The target is molybdopterin-guanine dinucleotide biosynthesis protein MobB from Secundilactobacillus.

Target sequence: MATSFQIIGFKKSGKTAVTEEVTQILTQRGFNVSVFKHDRHRATMDKAGTDTDRFTNAGAENVILQSDSGLFLHRTASSPLDLTQIIQWLGREADLVLVEGYKMASFKKLVLLRPSDHRSDFMTVSNIVRFASLQDHPEADLVGQTAIVDWLINTLTKGENDD

Starting nanobody, numbered sequentially along the chain: QVQLVESGGGLVQAGGSLRLSCAASRRISDDDKMAWFRQAPGKEREFVAKIRWGSGYTTYGDSVKGRFTISRDKGKNTVYLQMDSLKPEDTAVYYCAAFIYRTDGGISYIETYWGQGTQVTVSS

Here is the predicted structure of the unmutated complex.
């Protein structure tokens, strides 16, 4: 089973920067890290005019490209996938799964506050372990990207390697 | 606390084979993983292979795919690394690691234990 942890916050709270740095450090330490990103906004998933984009526009609900450089999956089917099943599938290889966003999910999570945000903005959100901010914030338990990343690393991993 | 004891290192000619073993002092749970890393002089520690204890699912570093095989014997609490078609660039200290999943305060985390390492030298 992979260890799973969420990093949430509003747009421009620093979720991507924090998730990226934690991923880099864990990967350098030899962990296989998977990242699941949830975005409620309509995102551009593919580049216009590519073969994969053309297949999607032709009506394919799932398009997979396997190449020497990796795998790309674009799913436009209306039926939702169960996040638990996706995480279980990732957990076959992954040591850790970082979940960026998806605030209504029930994983343990850290909340990133922008200067204008308050803890009360998240009162319906479950399993919050810490509130943090990239900037000074009176409601944050952790302030600054270095402190946040160090806390995440120390929370998700422990080992004799530190000697 | 888990102690890991590697064995099976040594000197071998290019093209040869070696089998490393690593015995864990405590039972490894089905959700835990065991792994091999290596470190050559002047280089950073490199991932070699990893196995999920329960399922036996394996992953390999790109530089060793097709030549190295990780396996485990759950009854002996031991992980193995079969190294075939050895090259001079495989020369390194090989470390056994255990990735032990724990929970503290409702948060799951990984605790990593390391062996002392065993030297593998591949001569041309």
């Amino acid at each position: 089973m992979a260890t799973s942890f969420q990093i949430i916050g509003f747009k421009k709270s620093g979720k991507t920067a924090v998730t990226e740095e934690v991923t880099q450090i864990l990967t350098q330490r030899g962990f296989n890290v998977s990242v699941f990103k949830h975005d409620r906004h309509r995102a551009t998933m593919d580049k216009a005019g590519t073969d994969t984009d053309r297949f999607t526009n032709a009506g394919a609900e799932n398009v997979i490209l396997q190449s020497d450089s990796g795998l790309f999956l674009h799913r436009t089917a209306s039926s939702p996938l169960d996040l638990t099943q996706i995480i279980q599938w990732l957990g076959r290889e992954a040591d850790l799964v970082l979940v960026e966003g998806y605030k209504m999910a029930s994983f343990k999570k850290l909340v990133l506050l922008r200067p204008s945000d308050h803890r009360s903005d998240f009162m319906t959100v479950s399993n919050i372990v810490r509130f943090a901010s990239l900037q000074d914030h009176p409601e944050a338990d952790l302030v600054g990207q270095t402190a946040i990343v160090d806390w995440l690393i120390n929370t998700l991993t422990k080992g004799e390697n530190d000697d | 606390q888990v102690q890991l004891v590697e064995s099976g290192g040594g000197l071998v000619q290019a093209g040869g084979s070696l089998r490393l073993s690593c015995a864990a002092s405590r039972r490894i749970s089905d959700d835990d993983k065991m792994a091999w890393f290596r470190q050559a002089p002047g280089k950073e520690r490199e991932f070699v292979a990893k196995i999920r204890w329960g399922s036996g699912y394996t992953t390999y570093g790109d530089s060793v795919k097709g030549r190295f095989t990780i396996s485990r014997d759950k009854g002996k609490n031991t992980v193995y690394l079969q190294m075939d078609s050895l090259k001079p660039e495989d020369t390194a200290v090989y470390y056994c690691a255990a990735f032990i999943y724990r929970t503290d305060g409702g948060i799951s985390y990984i605790e990593t234990y390391w062996g002392q390492g065993t030297q593998v030298t591949v001569s041309s």

All structures and binding effects described here were predicted by computer, not measured in a laboratory.

The first variant combined F99N, S108A, Y109S and Y113F in CDR3, and was predicted to bind far worse than the starting template. The binder's Phe99 had rested against target Phe31 and Asp95, Ser108 against Thr3, and Tyr109 against Leu156 and Lys158, while Tyr113 had no steady partner. No reliable pose emerged, perhaps because small polar side chains could not cover the surfaces the two rings had occupied.

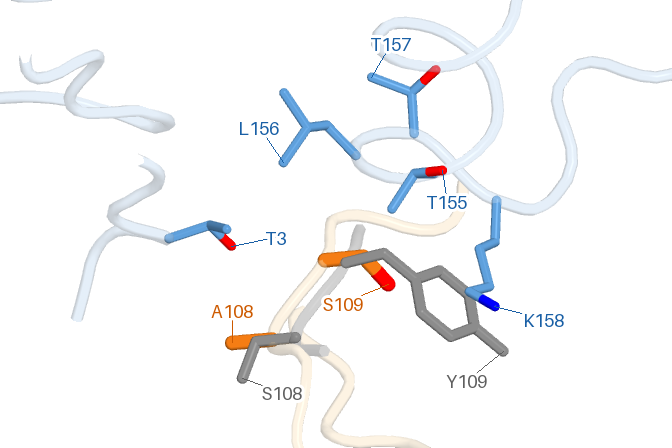
Y109S and S108A near target Thr3, Leu156 and Lys158, with old side chains gray, new ones orange and target residues blue. Dashes in these pictures mark polar contacts in a single prediction; some don't hold up in repeat predictions, and the text doesn't count them.

Given K50A, Y57D and Y113F, the model expected diminished binding. In CDR2, Lys50 had made a hydrogen bond to target Asn32 and a salt bridge to Asp95, and Tyr57 had hydrogen-bonded to Glu93. Neither replacement kept those contacts. Removing a positive charge and adding a negative one probably suited this acidic patch poorly, even though the binder's Arg52 picked up a bridge to Asp95.

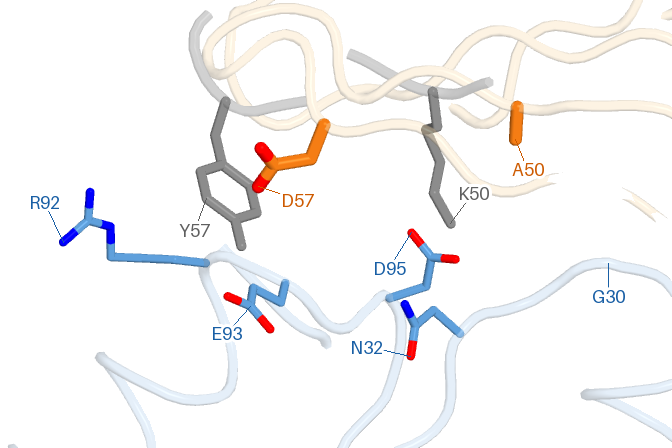
K50A and Y57D beside target Asn32, Glu93 and Asp95.

The variant with D31F, K50Y, T59F and F99N bound much worse in the prediction, and could not be placed with confidence. The binder's Asp31 and Thr59 had only grazed the target. The likelier costs were Lys50's charge beside target Asp95 and Phe99's ring against target Phe31, though the changes were not tested separately.

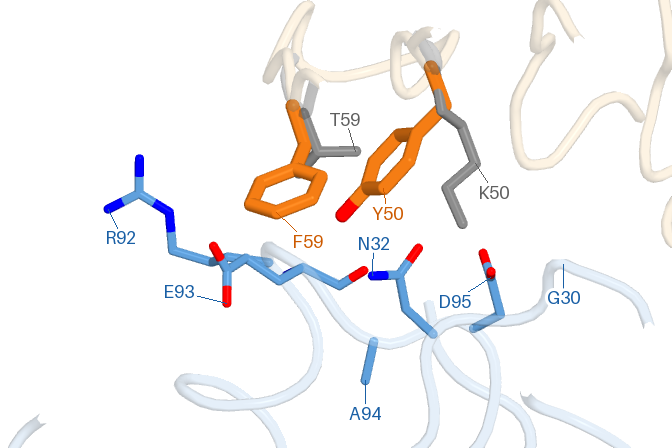
K50Y and T59F near target Asn32 and Asp95, with the variant laid onto the template's pose.

Per the model, binding moved upward after Y101R, R102V, E111K and T112V. Tyr101 had lain against target Ala2 and Thr3 and hydrogen-bonded to the Asp95 backbone. Arginine, long and rich in hydrogen-bond donors, reached the backbones of Met1, Ala94 and Asp95. Val112 kept threonine's backbone bond to target Lys158 and added nonpolar contact with Phe31. Either could have helped, whereas position 102 stayed off the target and 111 still leaned on Lys158. This variant became the template.

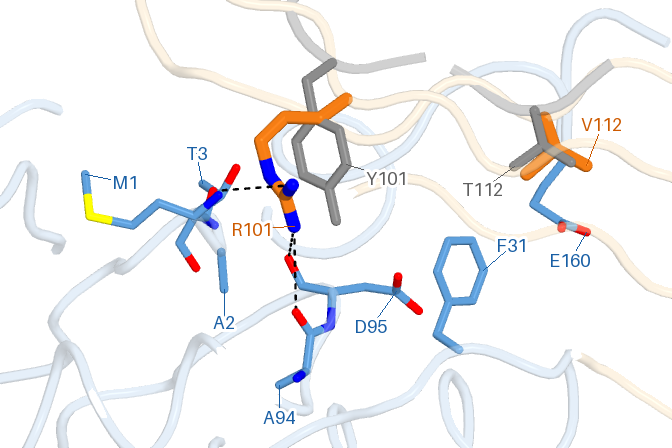
Y101R and T112V with target Met1, Phe31, Ala94 and Asp95.

Next came Y57N, S108P and the reversion K111E, which together improved predicted binding. Tyr57 had by now lost its hold on target Glu93, and asparagine restored a hydrogen bond there. Pro108 lay against target Thr3 as serine had, and may have stiffened CDR3. Glu111 still touched target Lys158, now with a complementary charge, although no salt bridge appeared. All three changes were carried into the new template.

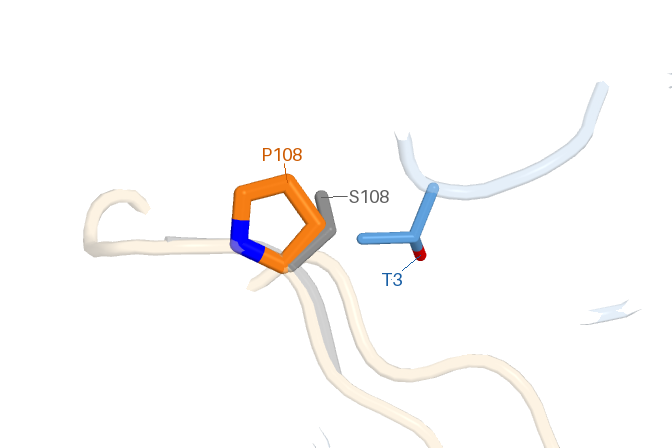
S108P beside target Thr3.

With I28D, N57R and F99R, the variant fell far short of the template in predicted binding. Arg57 formed a salt bridge with target Glu93. Arg99 kept phenylalanine's contact with target Phe31, hydrogen-bonded to the Arg29 and Gly30 backbones and bridged to Glu160. Position 28 had no steady contact before or after. The binder's Lys33 lost its bonds to target Gly30 and Asn32, but the contacts did not readily explain so large a drop.

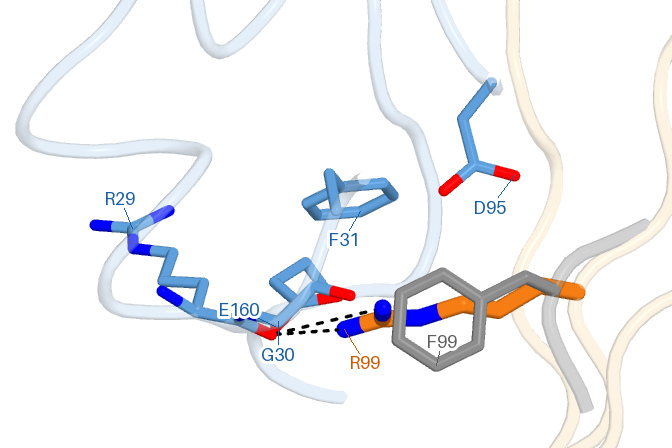
F99R among target Arg29, Gly30, Phe31 and Glu160.

For N57L, I107S and P108V, the model expected sharply weaker binding. Ile107 had nestled against a largely nonpolar patch formed by target Phe5, Val129 and Thr155, whereas serine merely brushed Lys108. Leu57 could not keep the hydrogen bond to target Glu93, though Val108 gained a backbone bond to Thr3. Uncovering the nonpolar patch was a plausible cost.

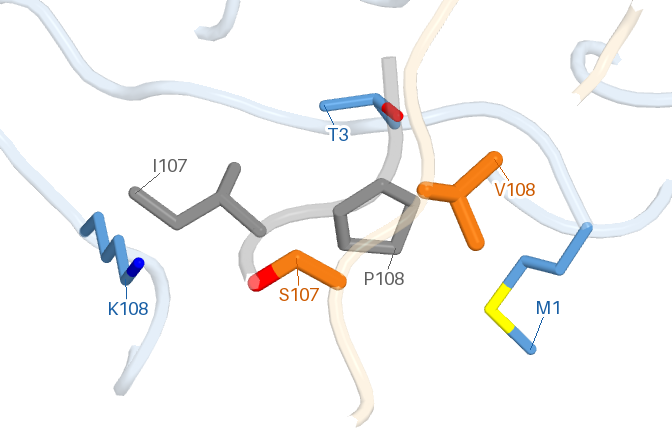
I107S and P108V near target Thr3 and Lys108, with the old binder laid onto the new pose.

The R52V, I107W and P108E variant was also predicted to bind far worse. Tryptophan still covered the target's Phe5 patch, and Glu108 still touched Thr3. The clearest loss was in CDR2, where Arg52 had bonded to the target's Glu93 backbone and bridged to Asp95. Valine, short and uncharged, did neither.

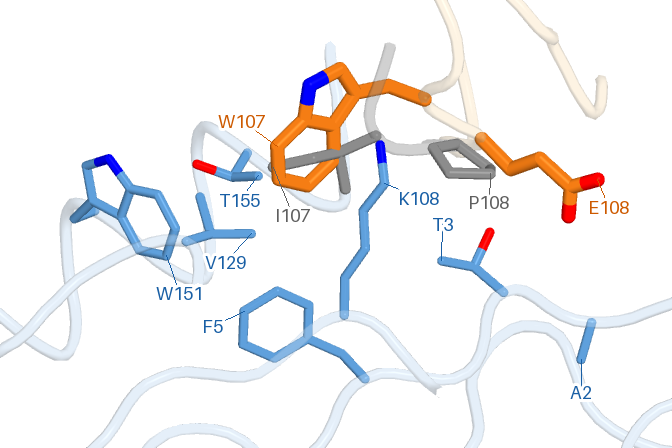
I107W and P108E with target Thr3, Phe5, Lys108, Val129 and Thr155.

After R52K, P108Y and Y109W, modelled binding dropped steeply, and no dependable pose was found. Lysine kept Arg52's charge, but had less reach and fewer donors to offer target Glu93 and Asp95. The larger rings at binder positions 108 and 109 may also have crowded target Thr3, Leu156 and Lys158.

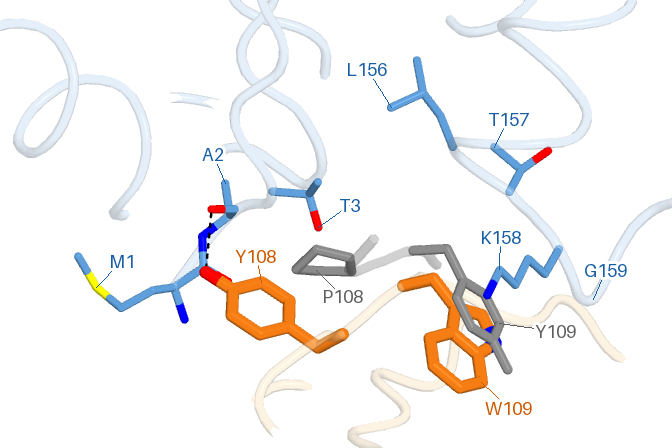
P108Y and Y109W near target Thr3, Leu156 and Lys158.

Combining R52Y, F99L and I107L greatly impaired predicted binding and left the pose uncertain. Both leucines preserved nonpolar character, at sites that had faced target Phe31 and Phe5 respectively. Tyrosine, however, could not replace Arg52's salt bridge to target Asp95, which made it a reasonable suspect.

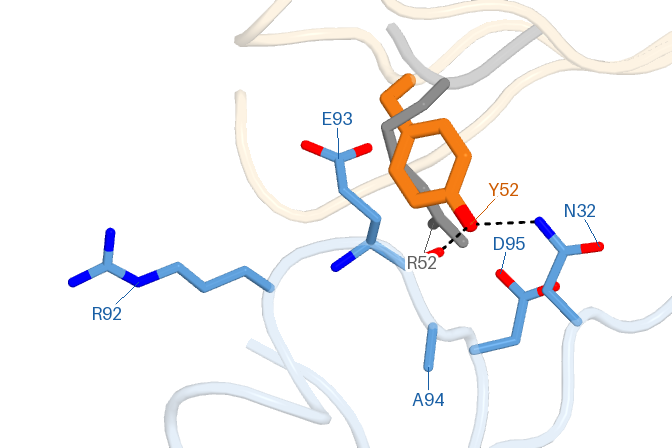
R52Y beside target Glu93 and Asp95.

The R52K, F99I and I110T variant heavily underperformed the template in the model, again without a credible pose. Ile110 had pressed its side chain against target Phe31, Asp95 and Leu96 while its backbone paired with Leu156 and Lys158. Threonine put a hydroxyl into that mostly greasy site. Losing the Phe99 ring beside it and shortening Arg52 may have compounded the problem.

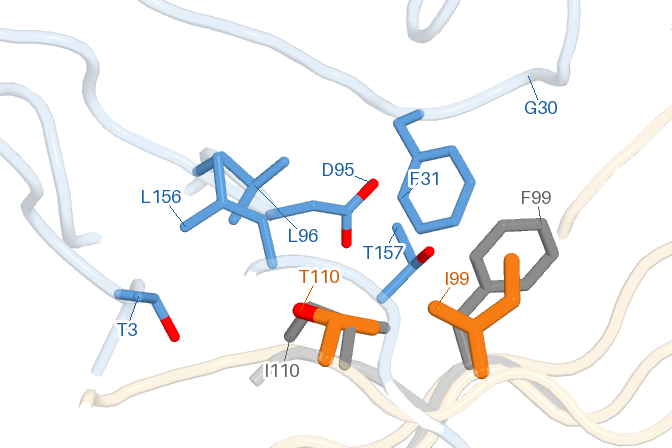
I110T and F99I near target Phe31, Asp95 and Leu96.

Given R101I, P108Y and I110Y, the model anticipated far poorer binding and settled on no convincing pose. Isoleucine could not reproduce Arg101's hydrogen bond to the target's Met1 backbone. The tyrosines may have been too bulky where Pro108 had met target Thr3 and Ile110 had met Phe31 and Leu96.

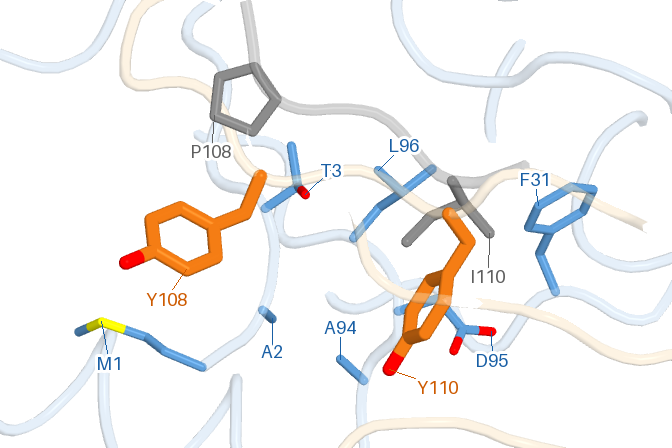
I110Y and P108Y near target Thr3, Phe31 and Leu96, with the variant laid onto the template's pose.

The variant carrying S55Q, Y109F and I110V bound much worse, according to the prediction. Phe109 and Val110 kept all their predecessors' partners, while Gln55 lost serine's hydrogen bond to target Glu93. The smaller valine may have filled the site by target Phe31 and Leu96 less snugly, but the contacts barely accounted for the size of the loss.

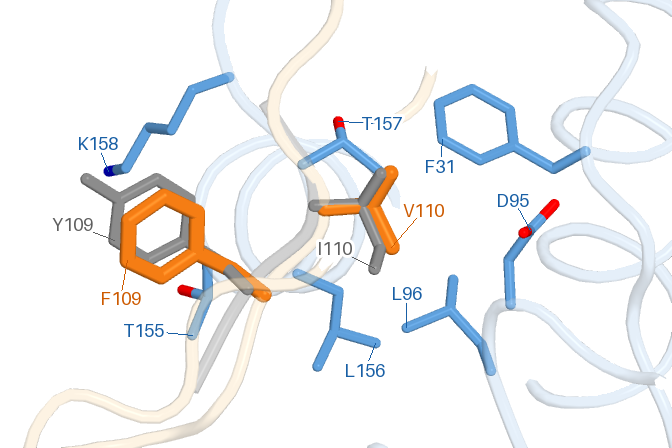
I110V and Y109F with target Phe31, Leu96, Leu156 and Lys158.

Following D31L, I107K and E111I, predicted binding fell a long way, with no trustworthy pose. Lys107 brought a positive charge to the nonpolar patch at target Phe5 and Val129, close to the target's own Lys108, which was probably unfavorable. The other changes removed the binder's Asp31, by then bonded to the target's Met1 backbone, and the acid beside target Lys158.

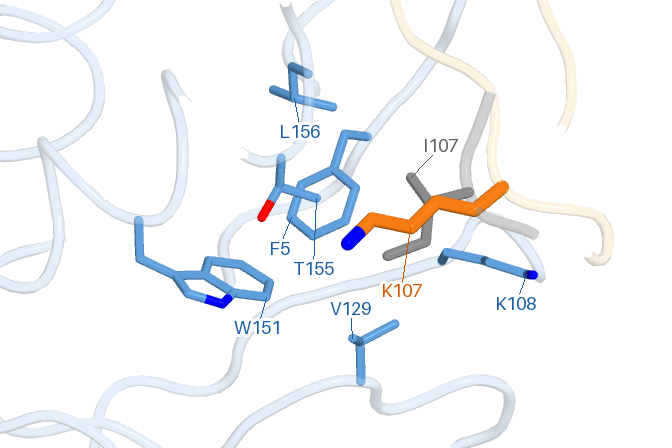
I107K near target Phe5, Lys108 and Val129, with the variant laid onto the template's pose.

Together, K33S, F99R and Y109R strengthened predicted binding. Arg99 again touched target Phe31, bonded to the Arg29 and Gly30 backbones and bridged to Glu160. Ser33 gave up lysine's bonds to target Gly30, Asn32 and Asp95, and Arg109 kept contact with Leu156 but not Lys158. Framework Arg45 newly engaged target Asp162 and Asp163. Since F99R had appeared in a much poorer variant, context evidently mattered: shrinking CDR1's Lys33 may have relieved crowding between positive charges. This became the template.

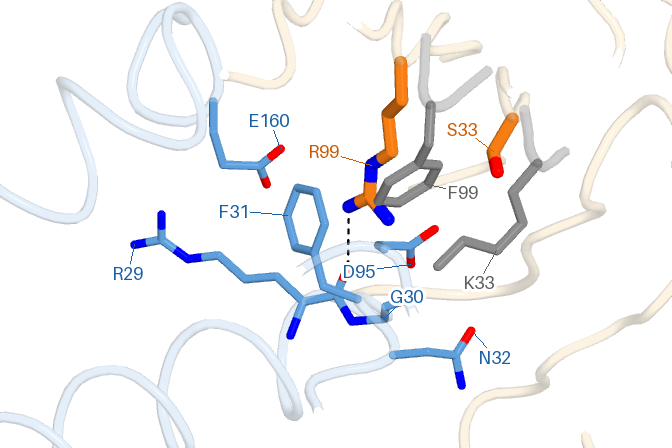
F99R and K33S with target Arg29, Gly30, Phe31, Asp95 and Glu160.

The N57R, I100V and T103S variant matched the template in predicted binding. Asn57 no longer had a steady contact, and arginine gained a salt bridge and a hydrogen bond with target Glu93, while binder positions 100 and 103 stayed off the target. Water may have competed with the new polar contacts, leaving little net benefit. The template was retained.

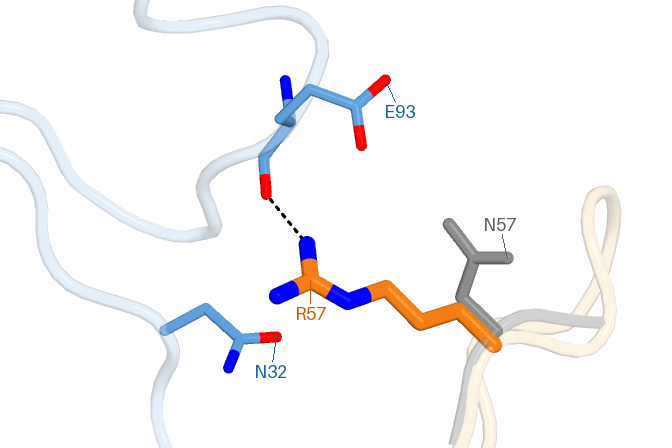
N57R near target Asn32 and Glu93.

With K50Y, P108V, I110P and E111Y, expected binding was greatly reduced and the pose was unresolved. Proline has no backbone NH, so it probably disrupted position 110's pairing with the target backbone at Leu156 and Lys158. Tyr50 also removed the charge that had bridged to target Asp95. The cost of changing the binder's Pro108 and Glu111 could not be separated from these.

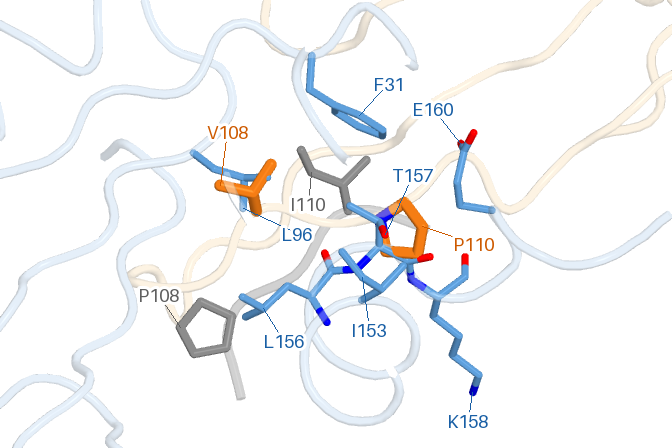
P108V and I110P near target Phe31, Leu96, Leu156 and Lys158, with the variant laid onto the template's pose.

The I107L, R109Y and V112T variant was predicted to bind about as well as the template, which stayed in place. Leu107 kept target Val129 and touched Lys108, but let go of Phe5 and Thr155. Tyr109 regained target Lys158, and Thr112 retained its backbone bond there while hydrogen-bonding to Glu160. The binder's Arg45 lost its hold on the target's acidic tail, so gains and losses may have cancelled.

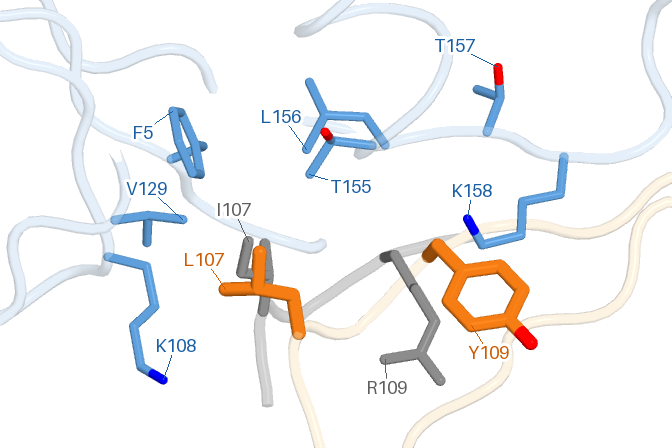
I107L and R109Y with target Phe5, Lys108, Val129, Leu156 and Lys158.

The best design overall carried K33S, Y57N, F99R, Y101R, R102V, S108P, Y109R and T112V. It was predicted to bind far better than the starting nanobody, with a confidently modelled interface.

Final sequence: QVQLVESGGGLVQAGGSLRLSCAASRRISDDDSMAWFRQAPGKEREFVAKIRWGSGNTTYGDSVKGRFTISRDKGKNTVYLQMDSLKPEDTAVYYCAARIRVTDGGIPRIEVYWGQGTQVTVSS

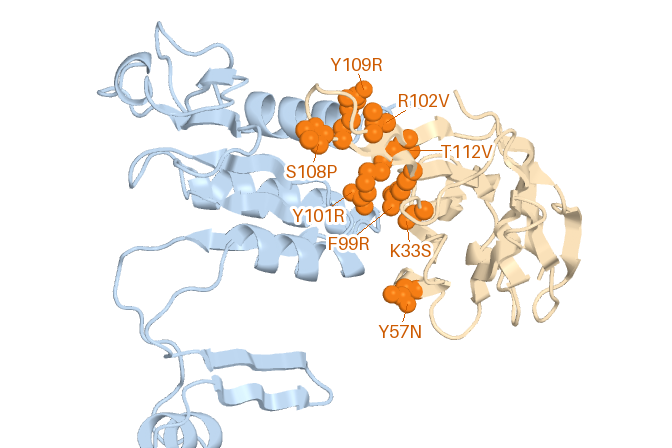
The final complex, with the target pale blue, the binder pale orange and side chains that differ from the start as orange spheres.

The predictions favored a CDR3 that ran along the target's Leu156 to Glu160 stretch, held by backbone hydrogen bonds from binder positions 110 and 112 and anchored by medium-sized nonpolar side chains. Ile110 suited the site at target Phe31 and Leu96, and every variant that replaced it fared far worse. The patch at target Phe5 and Val129 suited Ile107, with leucine tolerated in one combination. Binder position 109 accepted tyrosine or arginine against target Leu156, and 112 accepted valine or threonine.

Around those anchors, the model favored positive side chains facing acids and exposed backbone. Lys50 and Arg52 both bridged to target Asp95, and no variant that changed either held up. Arg101 bonded to target Thr3 and the Asp95 backbone, and framework Arg45 reached Asp163. Arg99 linked the target's Arg29 and Gly30 backbones with Glu160, but came out ahead only alongside Ser33 and Arg109.

Because changes always came in groups, these preferences remain inferences. They argue against removing Lys50 or Arg52, putting polar, charged or very bulky side chains at binder positions 107 and 110, or interrupting the backbone pairing with proline. They also caution against assuming that an extra salt bridge, such as one to target Glu93, will raise predicted affinity.